Fitting an antibody to mouse Cystatin-11

A tryptophan sits in a loop of mouse Cystatin-11, flanked by a proline and a valine. Nearby runs a helix lined with serines and charged side chains, and together they offer an antibody a surface that is part greasy, part polar.

The target sequence is: KTFIRIEEVSALESSVKETLEYVTDEYNKKSEDLYNFRILRILKIMKQVTGHLEYHITVEMQRTTCLKTETSLCDIQKGELHKKIQCYFSVYAIPWVEVFKILKKNCTDIS

The starting antibody Fv is: VH: QITLKESGPTLVKPTQTLTLTCTFSGFSLKTRGMNVSWIRQPPGKALEWLALIWSDGFEENNPSLKSRLTVTKDTSKNQVVLTMTNMDPVDTATYYCARYAYKDKQFYWGQGTLVTVSS VL: DIQMTQSPSSLSTSVGDRVTITCRASQGVDNMLAWYQQKPGKAPKLLIYEATSLQSGVASRFSGSGSGTDFTFTISSLQPEDVATYFCQQLYDLPQTFGQGTKLEIK

This is the structural model for those sequences.
């Protein structure tokens, strides 16, 4: 029987930062949108230990001015191209050894 | 090629503060997501993970020793420094710095330095 | 913390014998387990990573099996140079933790 331990964690922790970078990269890689998205606000991050290690990440992301092929600094889209989404990610992560896998993703438009 | 080497005193008196330096090559703490660990082994006993420091300066410590440990870095010199306060004879151990490299699937270890805590 | 319980604590056997050492984790660590050989005065040498994978340059007589909580390390035919202490390490959670070791000797 698996014991569950859940605690809220901070985005200031490097392990959490690396996980946030991972989910951002994976979202943009798999997105059919013309532009990349960037996390602008972190709503909640929970660390869960069950039979494996999970982070539960809730963030707000916005469309940037970067095309998916661009590597430049990117501003947030304004006007008609503005798009804001709220995303939840469940992530298996062992950041200190660079292992990550998104287990669940749910995003909704909140523009 | 990743290499690491520990340097510092080999004899420390009880209550004193231990300072050890890890000098490394083959990777840089300028690169995001990099980290270096400190691990010790008392003579004849199991290895004990002490702490790690991330490339952005954030450290993670073994809870059992958290109040006594500080890890800092000097990115330009490729150095990581362990400071451990209030040393006791039970802290006598070989101290290692180490780096896990996922691409190689390996911890790279320094040669270790024995630190003896006695009067 | 995840406790790693290793068995046996010591083992004395003959050249050519099969050696089996086990590690049990107090909670699941998936395949994030490594096996090491350590000789006196030396840093640990990685033999098996991710529970079952043989590290480059390591002799094929060494092997690992298991996942989750129960792991086994095997030397198929013991050689004189295998006299050492062997231990496991979980890399699943912090603090990373190690088995207490199995001291292997030849009769």
């Amino acid at each position: 029987k698996t014991f569950i331990r859940i605690e809220e964690v901070s985005a200031l922790e490097s392990s959490v930062k690396e996980t946030l970078e991972y989910v951002t990269d994976e979202y943009n890689k798999k997105s059919e949108d013309l532009y990349n998205f960037r996390i602008l606000r972190i709503l909640k991050i929970m660390k869960q230990v069950t039979g494996h290690l999970e982070y539960h990440i809730t963030v707000e992301m916005q469309r940037t001015t970067c095309l998916k092929t661009e590597t430049s600094l990117c501003d947030i889209q304004k006007g008609e191209l503005h798009k804001k989404i709220q995303c939840y990610f469940s992530v298996y992560a062992i950041p200190w050894v660079e292992v990550f896998k998104i287990l669940k993703k749910n995003c909704t438009d909140i523009s | 090629q990743i290499t690491l080497k520990e340097s510092g005193p080999t004899l420390v008196k009880p209550t004193q503060t231990l300072t050890l330096t890890c000098t490394f090559s083959g990777f840089s703490l300028k690169t995001r997501g990099m980290n270096v660990s400190w691990i010790r082994q008392p003579p004849g006993k199991a290895l004990e993970w002490l702490a790690l420091i991330w490339s952005d300066g954030f450290e993670e410590n073994n809870p059992s020793l958290k109040s006594r440990l500080t890890v800092t870095k000097d990115t330009s010199k490729n150095q990581v420094v362990l400071t451990m306060t209030n040393m006791d004879p039970v802290d006598t151990a070989t101290y290692y710095c180490a780096r896990y490299a996922y691409k190689d699937k390996q911890f790279y270890w320094g040669q270790g330095t024995l630190v003896t805590v006695s009067s | 913390d995840i406790q790693m319980t290793q068995s046996p604590s010591s083992l004395s056997t003959s050249v050519g014998d099969r050696v089996t050492i086990t590690c049990r984790a107090s909670q699941g660590v998936d395949n994030m387990l490594a096996w090491y050989q350590q000789k006196p005065g030396k840093a640990p040498k990685l033999l098996i990573y991710e529970a079952t994978s043989l590290q480059s340059g390591v002799a094929s007589r060494f092997s690992g099996s298991g996942s989750g909580t129960d792991f086994t390390f095997t030397i198929s035919s013991l050689q004189p140079e295998d006299v050492a202490t062997y231990f496991c390490q979980q890399l699943y959670d912090l603090p990373q933790t190690f088995g207490q070791g199995t001291k292997l000797e030849i009769k």

HC and LC mark the antibody's heavy and light chains, and residues without a chain label belong to the target. Numbering is sequential along each chain. All structures and outcomes here are computed, so experiments might tell a different story. Each variant is built on and compared with the baseline, the best design up to that point, and its substitutions carry forward only if it becomes the new baseline.

The first variant puts leucine in place of HC Trp54 and tyrosine in place of LC Asp30. The tryptophan, in CDR-H2, spans Ser14, Ser15 and Glu18 on the helix and Pro95 and Trp96 on the loop. The aspartate, in CDR-L1, hydrogen-bonds to the target's Tyr92. The pair ranks far worse. Neither new residue can be placed reliably, and the blame cannot be divided between them.

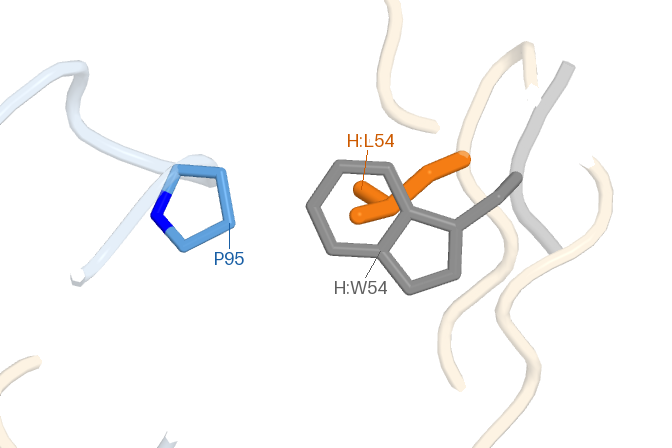
Leucine (orange) in place of HC Trp54 (gray) with the target's Pro95 (blue), the old binder overlaid on the new pose. Throughout, dashed lines are the polar contacts of just the one model drawn; the text goes by what most predictions agree on, which may be fewer bonds.

Asparagine in place of HC Trp54 changes that same bridging residue alone. This is predicted to weaken binding greatly, and the binding geometry is again uncertain. A small polar amide probably cannot replace a ring system broad enough to cover both helix and loop.

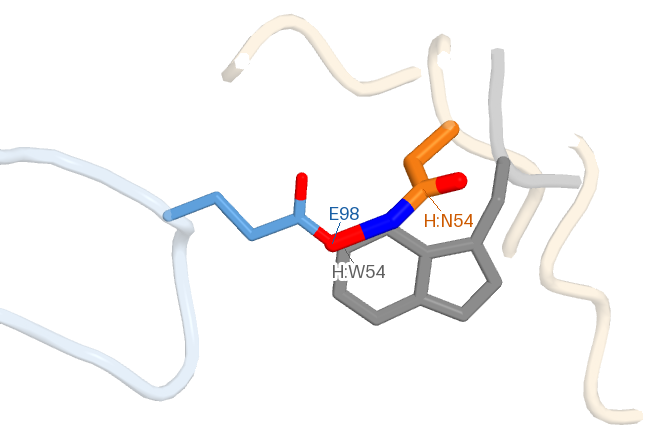
Asparagine in place of HC Trp54, shown with Glu98 and the old binder overlaid on the new pose.

Tryptophan in place of HC Tyr102 comes with threonine in place of LC Leu94. The CDR-H3 tyrosine rests on Val97, Glu98 and Val99, and the CDR-L3 leucine on Trp96. Predicted binding is about the same. The tryptophan keeps both valines and makes a backbone hydrogen bond with Val97, while the threonine still meets Trp96, so the new residues seem to do much the same job as the old.

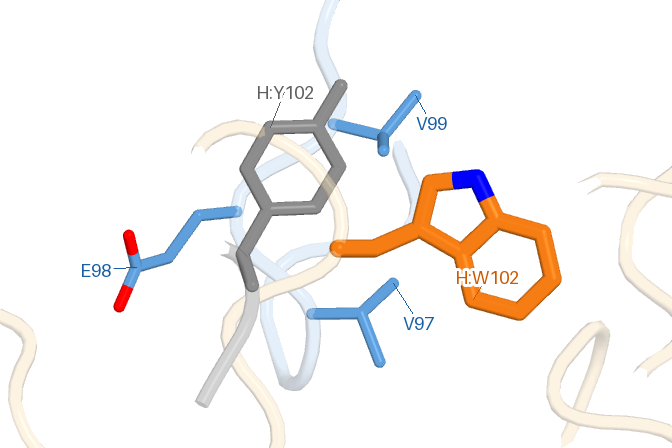
Tryptophan in place of HC Tyr102, with Val97, Glu98 and Val99.

Next come asparagines in place of HC Arg32 and HC Asp56. The CDR-H1 arginine forms a salt bridge with Glu18 and leans on Glu21, while the CDR-H2 aspartate pairs with Lys17 and hydrogen-bonds to Ser14. The variant ranks worse. There is no dependable structure to inspect, but losing charges that complement the helix is a plausible cause.

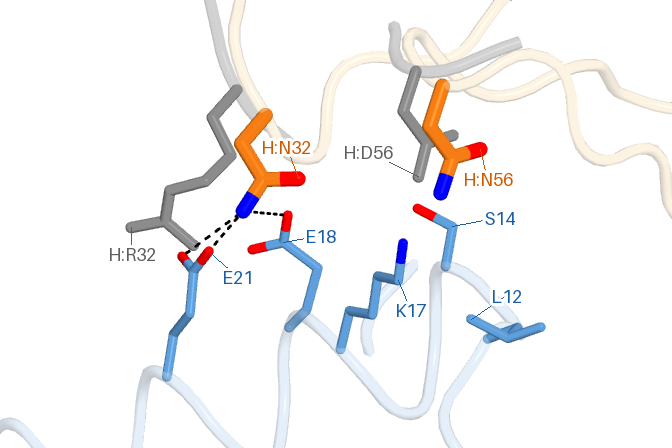
Asparagines in place of HC Arg32 and HC Asp56, with Ser14, Lys17, Glu18 and Glu21.

Isoleucine in place of LC Tyr92 alters a CDR-L3 residue that lies against His52 and Leu53 and hydrogen-bonds to their backbone. The substitution is expected to enhance affinity, and it joins the baseline. Isoleucine gives up those hydrogen bonds but keeps His52 and reaches Ile94, and elsewhere HC Glu60 gains a hydrogen bond to Ser15. A branched hydrocarbon likely suits the nonpolar surface of Ile94.

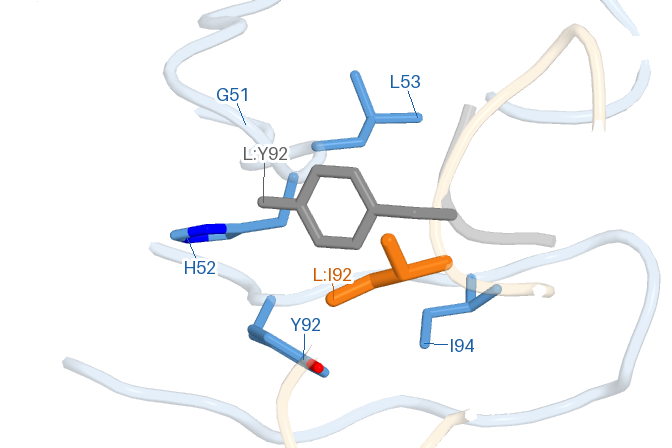
Isoleucine in place of LC Tyr92, with His52, Leu53 and Ile94.

Serines then go in place of HC Ala101, which has no lasting contact with the target, and LC Asp93, which by now only grazes Trp96. This variant ranks better and becomes the baseline. The contacts do not explain why: HC Ser101 has no steady partner, and LC Ser93 merely brushes Gly51 and Trp96. Either substitution could be responsible.

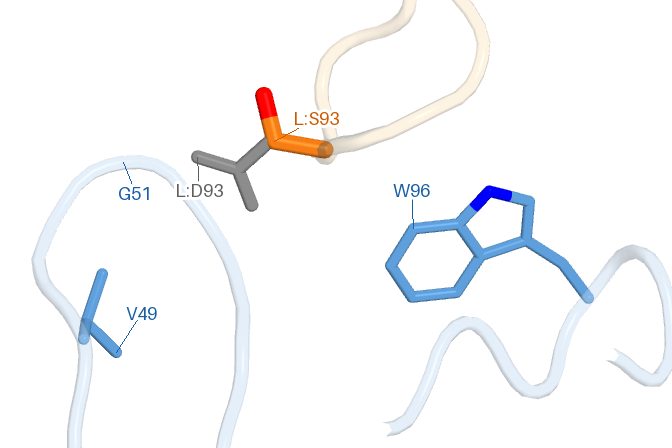
Serine in place of LC Asp93, with Val49, Gly51 and Trp96.

A broader variant has histidine in place of HC Asn35, glycine in place of HC Phe58, leucine in place of HC Tyr102 and isoleucine in place of LC Met32. In the baseline, the asparagine hydrogen-bonds to the Trp96 backbone, the phenylalanine covers Leu12 through Ser14, the tyrosine touches Glu98 and the methionine meets Ile94. The ranking hardly moves. Histidine keeps the backbone bond and adds one to Glu98, leucine engages Val97 and Val99, and isoleucine stays on Ile94. Glycine loses most of the ring's contacts, so gains and losses may cancel.

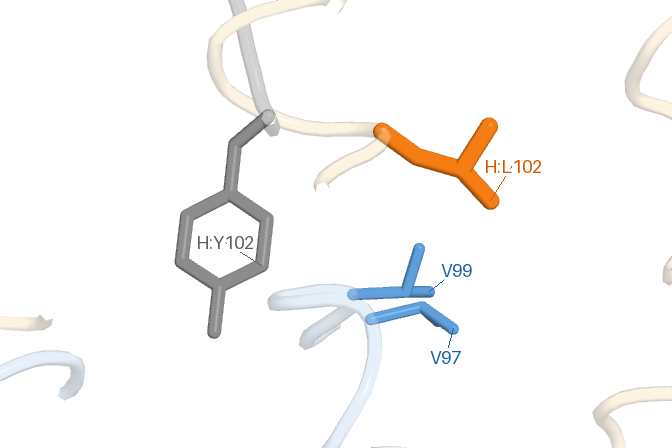
Leucine in place of HC Tyr102, with Val97 and Val99 and the old binder overlaid on the new pose.

Another combination puts methionine in place of HC Asn35, lysine in place of HC Tyr102, asparagine in place of LC Gln27 and arginine in place of LC Leu94. The old residues touch, respectively, the Trp96 backbone, Glu98, the fringe of Thr50 and Gly51, and Trp96. Together the changes are predicted to destabilize the complex severely. The lysine bonds to the Glu98 backbone, but methionine lacks the hydrogen bond to Trp96, HC Trp54 loses Trp96, and LC Ile92 leaves Ile94. Disturbed packing around the target's tryptophan, now with an arginine against it, is a likely contributor.

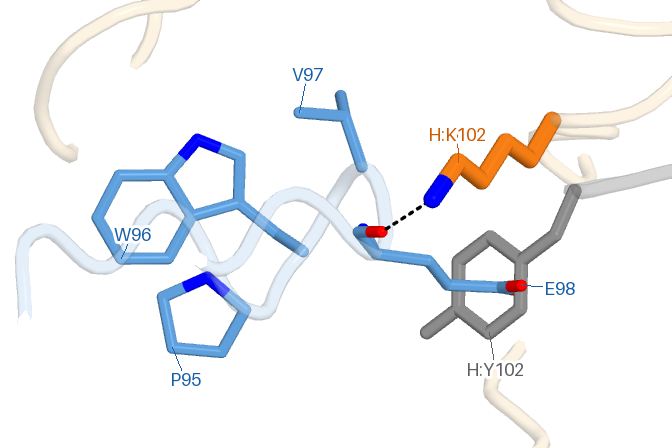
Lysine in place of HC Tyr102, with Pro95, Trp96, Val97 and Glu98.

Tyrosines in place of HC Arg32 and LC Met32 are combined with valine in place of HC Phe58 and alanine in place of HC Tyr102. These replace the residues that meet Glu18 and Glu21, Ile94, the stretch from Leu12 to Ser14, and Glu98. The result ranks far worse. Both tyrosines find plenty to touch, the HC one on the helix and the LC one on Tyr92, Ile94 and Val99. Yet the arginine's salt bridge is gone, valine finds no steady partner, and HC Asn35 loses its bond to Trp96. New aromatic contact apparently does not make up for the losses.

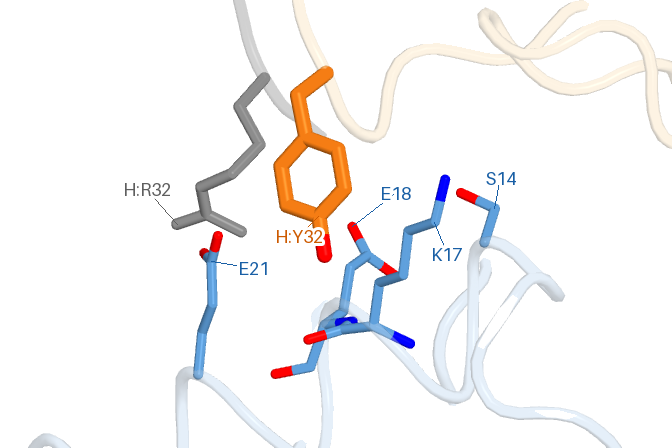
Tyrosine in place of HC Arg32, with Ser14, Lys17, Glu18 and Glu21.

Within CDR-H3, methionine goes in place of HC Tyr100, which lies on Val97, and leucine in place of HC Tyr102, which lies on Glu98. Expected affinity is essentially unchanged. Leucine again contacts both valines and bonds to Val97 backbone to backbone, whereas methionine only skims Trp96 and Val97. One position may be recovering what the other gives up.

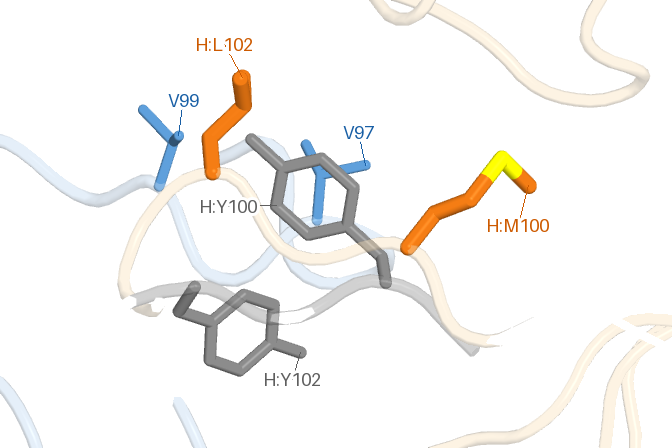
Leucine in place of HC Tyr102 and methionine in place of HC Tyr100, with Val97 and Val99 and the old binder overlaid on the new pose.

Histidine in place of HC Asn35 returns, now with glutamate in place of LC Asp30. The original residues hydrogen-bond to the Trp96 backbone and to Tyr92, respectively. This pairing is predicted to weaken binding. The longer glutamate bonds to both His52 and Tyr92, but histidine sits against Glu18 and Trp96 without the backbone bond, and HC Phe58 slips off Glu13 and Ser14. Those heavy-chain losses may outweigh the added bond.

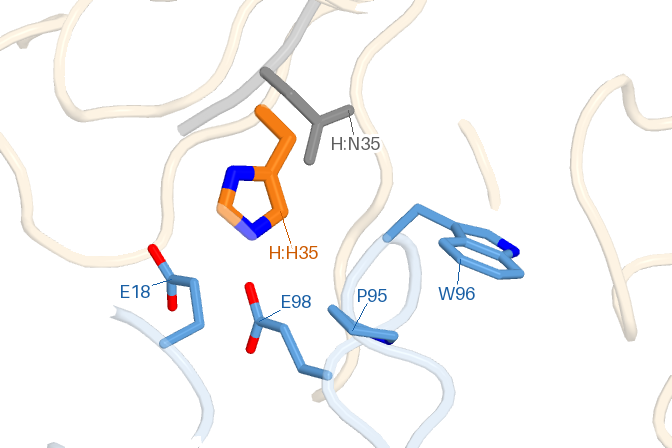
Histidine in place of HC Asn35, with Glu18, Pro95, Trp96 and Glu98.

Histidine in place of HC Arg32 and alanine in place of LC Ser93 change the salt-bridge partner of Glu18 and a residue at the edge of Gly51 and Trp96. The variant is expected to reduce affinity. Histidine hydrogen-bonds to Glu18 and Glu21, and alanine remains as peripheral as serine was. A mostly neutral ring is probably a poorer match than arginine for this acidic patch, though the two substitutions are not tested separately.

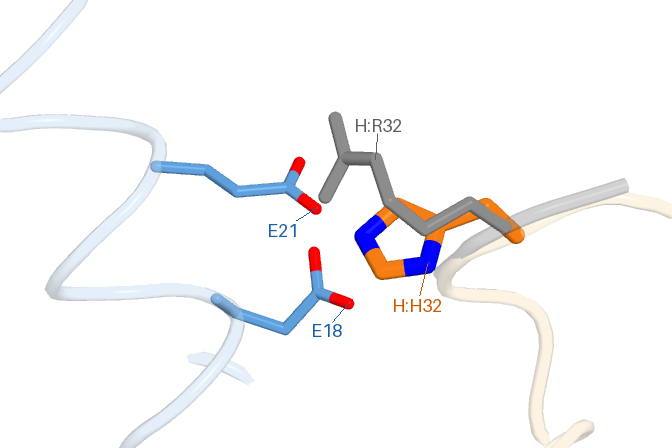
Histidine in place of HC Arg32, with Glu18 and Glu21.

The next variant combines histidine in place of HC Asn35, glycine in place of HC Phe58, leucine in place of HC Tyr102 and glutamate in place of LC Asp30. The outgoing residues contact the Trp96 backbone, Leu12 through Ser14, Glu98 and Tyr92. It ranks slightly better, and all four substitutions enter the baseline. Histidine keeps the Trp96 backbone bond while resting on Trp96 and Glu98. Leucine engages the two valines and bonds to the Val97 backbone, glutamate bonds to His52 and Tyr92, and HC Arg32 trades Glu18 for Asp25. The same histidine and glutamate rank worse without the other two changes, so the smaller glycine and leucine may let them settle more favorably.

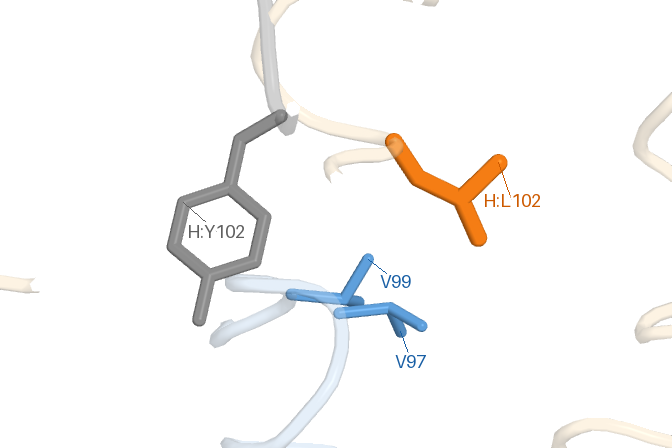
Leucine in place of HC Tyr102, shown with Val97 and Val99, the old binder overlaid on the new pose.

Isoleucine in place of LC Met32, the residue against Ile94, is now tried alone. It leaves predicted binding about where it was. Isoleucine holds the same contact, although LC Gln96 loses touch with Trp96. Either medium-sized hydrophobic side chain seems adequate here.

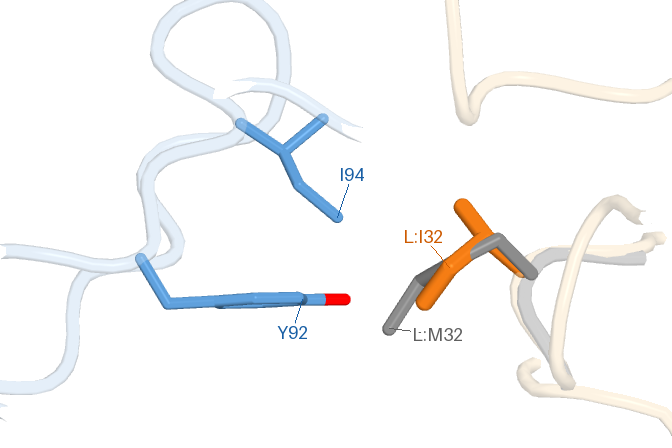
Isoleucine in place of LC Met32, with the target's Tyr92 and Ile94.

The same isoleucine in place of LC Met32 is then paired with glutamate in place of HC Tyr100, changing neighbors of Ile94 and Val97. This ranks level with the baseline. Isoleucine remains on Ile94, while glutamate hardly reaches Trp96 and Val97. Taken with the earlier methionine, this suggests that the ring of HC Tyr100 is dispensable.

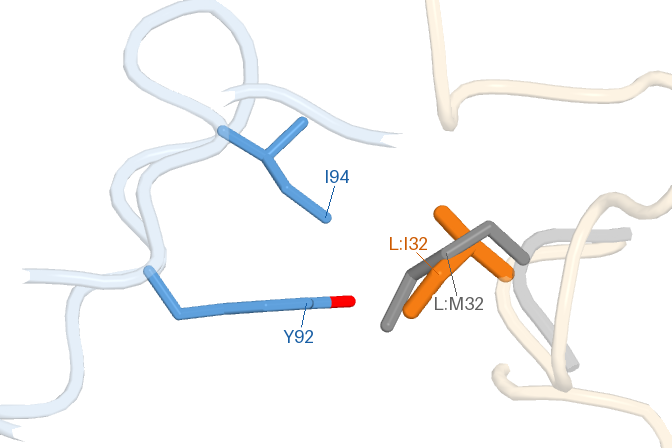
The isoleucine in place of LC Met32 in this pair, with the target's Tyr92 and Ile94.

Lysine in place of HC Ser55 and leucine in place of LC Ile92 replace a hydrogen-bond partner of Glu18 and the side chain lying on His52 and Ile94. The complex is predicted to be about as stable as before. Leucine preserves both contacts. Lysine forms a salt bridge with Glu21, but HC Arg32 loses its bridges to Glu21 and Asp25, so one positive charge appears simply to displace another.

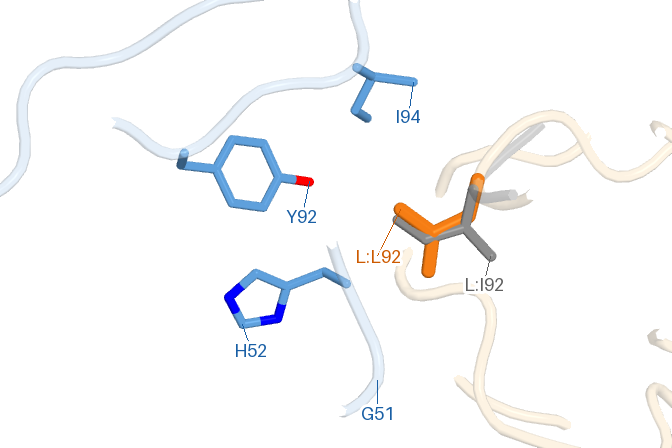
Leucine in place of LC Ile92, with the target's Gly51, His52, Tyr92 and Ile94.

Phenylalanine in place of HC Trp54 arrives with tyrosines in place of HC Glu60 and LC Leu94, and aspartate in place of LC Ser93. The tryptophan bridges helix and loop, the glutamate currently has no stable contact, the leucine rests on Trp96 and the serine grazes it. The variant ranks worse. HC Tyr60 adds hydrogen bonds to Ser14 and Ser15, and both tyrosines touch Trp96, but phenylalanine reaches only Ser14, Glu18 and Pro95. The smaller ring may be the cost, although the restored aspartate also undoes half of an earlier favorable pair.

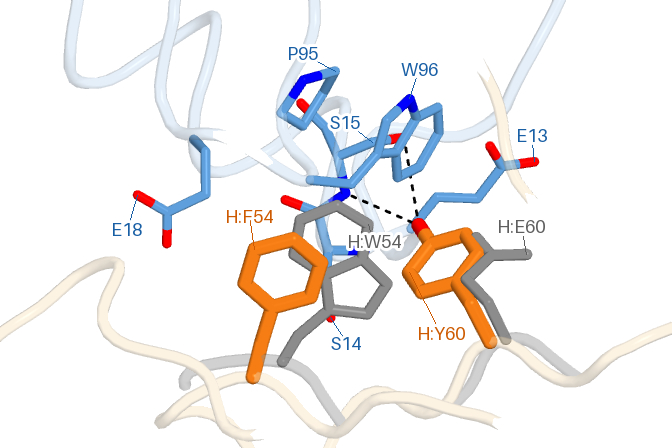
Phenylalanine in place of HC Trp54 and tyrosine in place of HC Glu60, with Ser14, Ser15, Glu18, Pro95 and Trp96.

Serine in place of HC Gly33 adds a side chain where CDR-H1 only brushes Glu18 and Glu98. No real change in affinity is expected. The serine hydrogen-bonds to Glu18, while HC His35 leaves Trp96 for Glu18 and the Pro95 backbone. This looks like an exchange of polar contacts with no net gain.

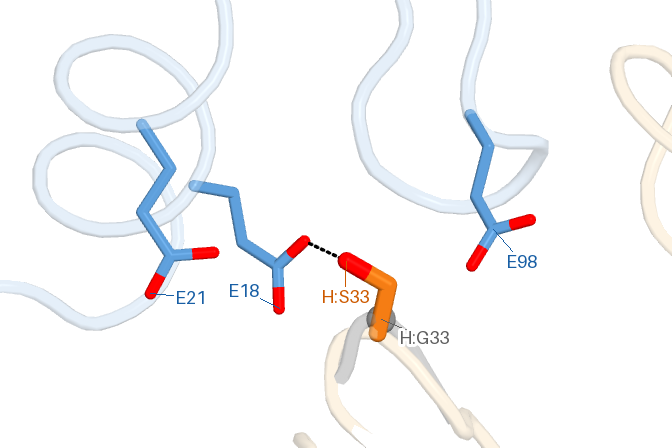
Serine in place of HC Gly33, with Glu18, Glu21 and Glu98.

The best design overall is therefore the baseline carrying HC His35, HC Gly58, HC Ser101, HC Leu102, LC Glu30, LC Ile92 and LC Ser93. It ranks far better than the starting antibody, and its interface is predicted with confidence.

Its sequence is: VH: QITLKESGPTLVKPTQTLTLTCTFSGFSLKTRGMHVSWIRQPPGKALEWLALIWSDGGEENNPSLKSRLTVTKDTSKNQVVLTMTNMDPVDTATYYCARYSLKDKQFYWGQGTLVTVSS VL: DIQMTQSPSSLSTSVGDRVTITCRASQGVENMLAWYQQKPGKAPKLLIYEATSLQSGVASRFSGSGSGTDFTFTISSLQPEDVATYFCQQLISLPQTFGQGTKLEIK

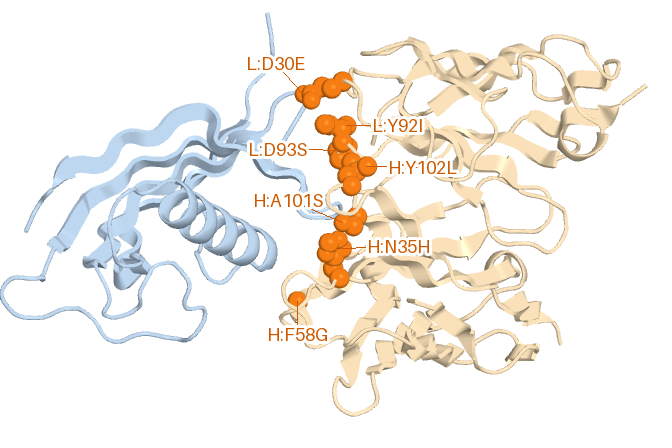
The final complex, with the target in pale blue, the binder in pale orange and the side chains that differ from the start as orange spheres.

The predictions favor a binder that holds the Trp96 loop and the neighboring helix together. Tryptophan at HC 54 spans both, and every variant that replaces it ranks worse. Around Trp96, the preferred design has hydrogen bonds from HC His35 and the backbone of LC Leu91, with LC Leu94 packed alongside. Charged residues are met by their opposites: HC Arg32 faces the helix's acidic side chains, HC Asp56 pairs with Lys17, and HC Arg99, which is never varied, pairs with Glu98.

On the nonpolar patches, aliphatic side chains of moderate size are enough. Ile94 is suited by isoleucine or leucine at LC 92 and methionine or isoleucine at LC 32, while leucine at HC 102 covers Val97 and Val99. The serines at HC 101 and LC 93 are favored as a pair, and histidine at HC 35 with glutamate at LC 30 comes out ahead only alongside the smaller residues at HC 58 and HC 102. HC 100 appears tolerant. What the predictions discourage is shrinking HC Trp54, neutralizing the charges that face the helix, or adding bulk and charge at the expense of the existing fit around Trp96.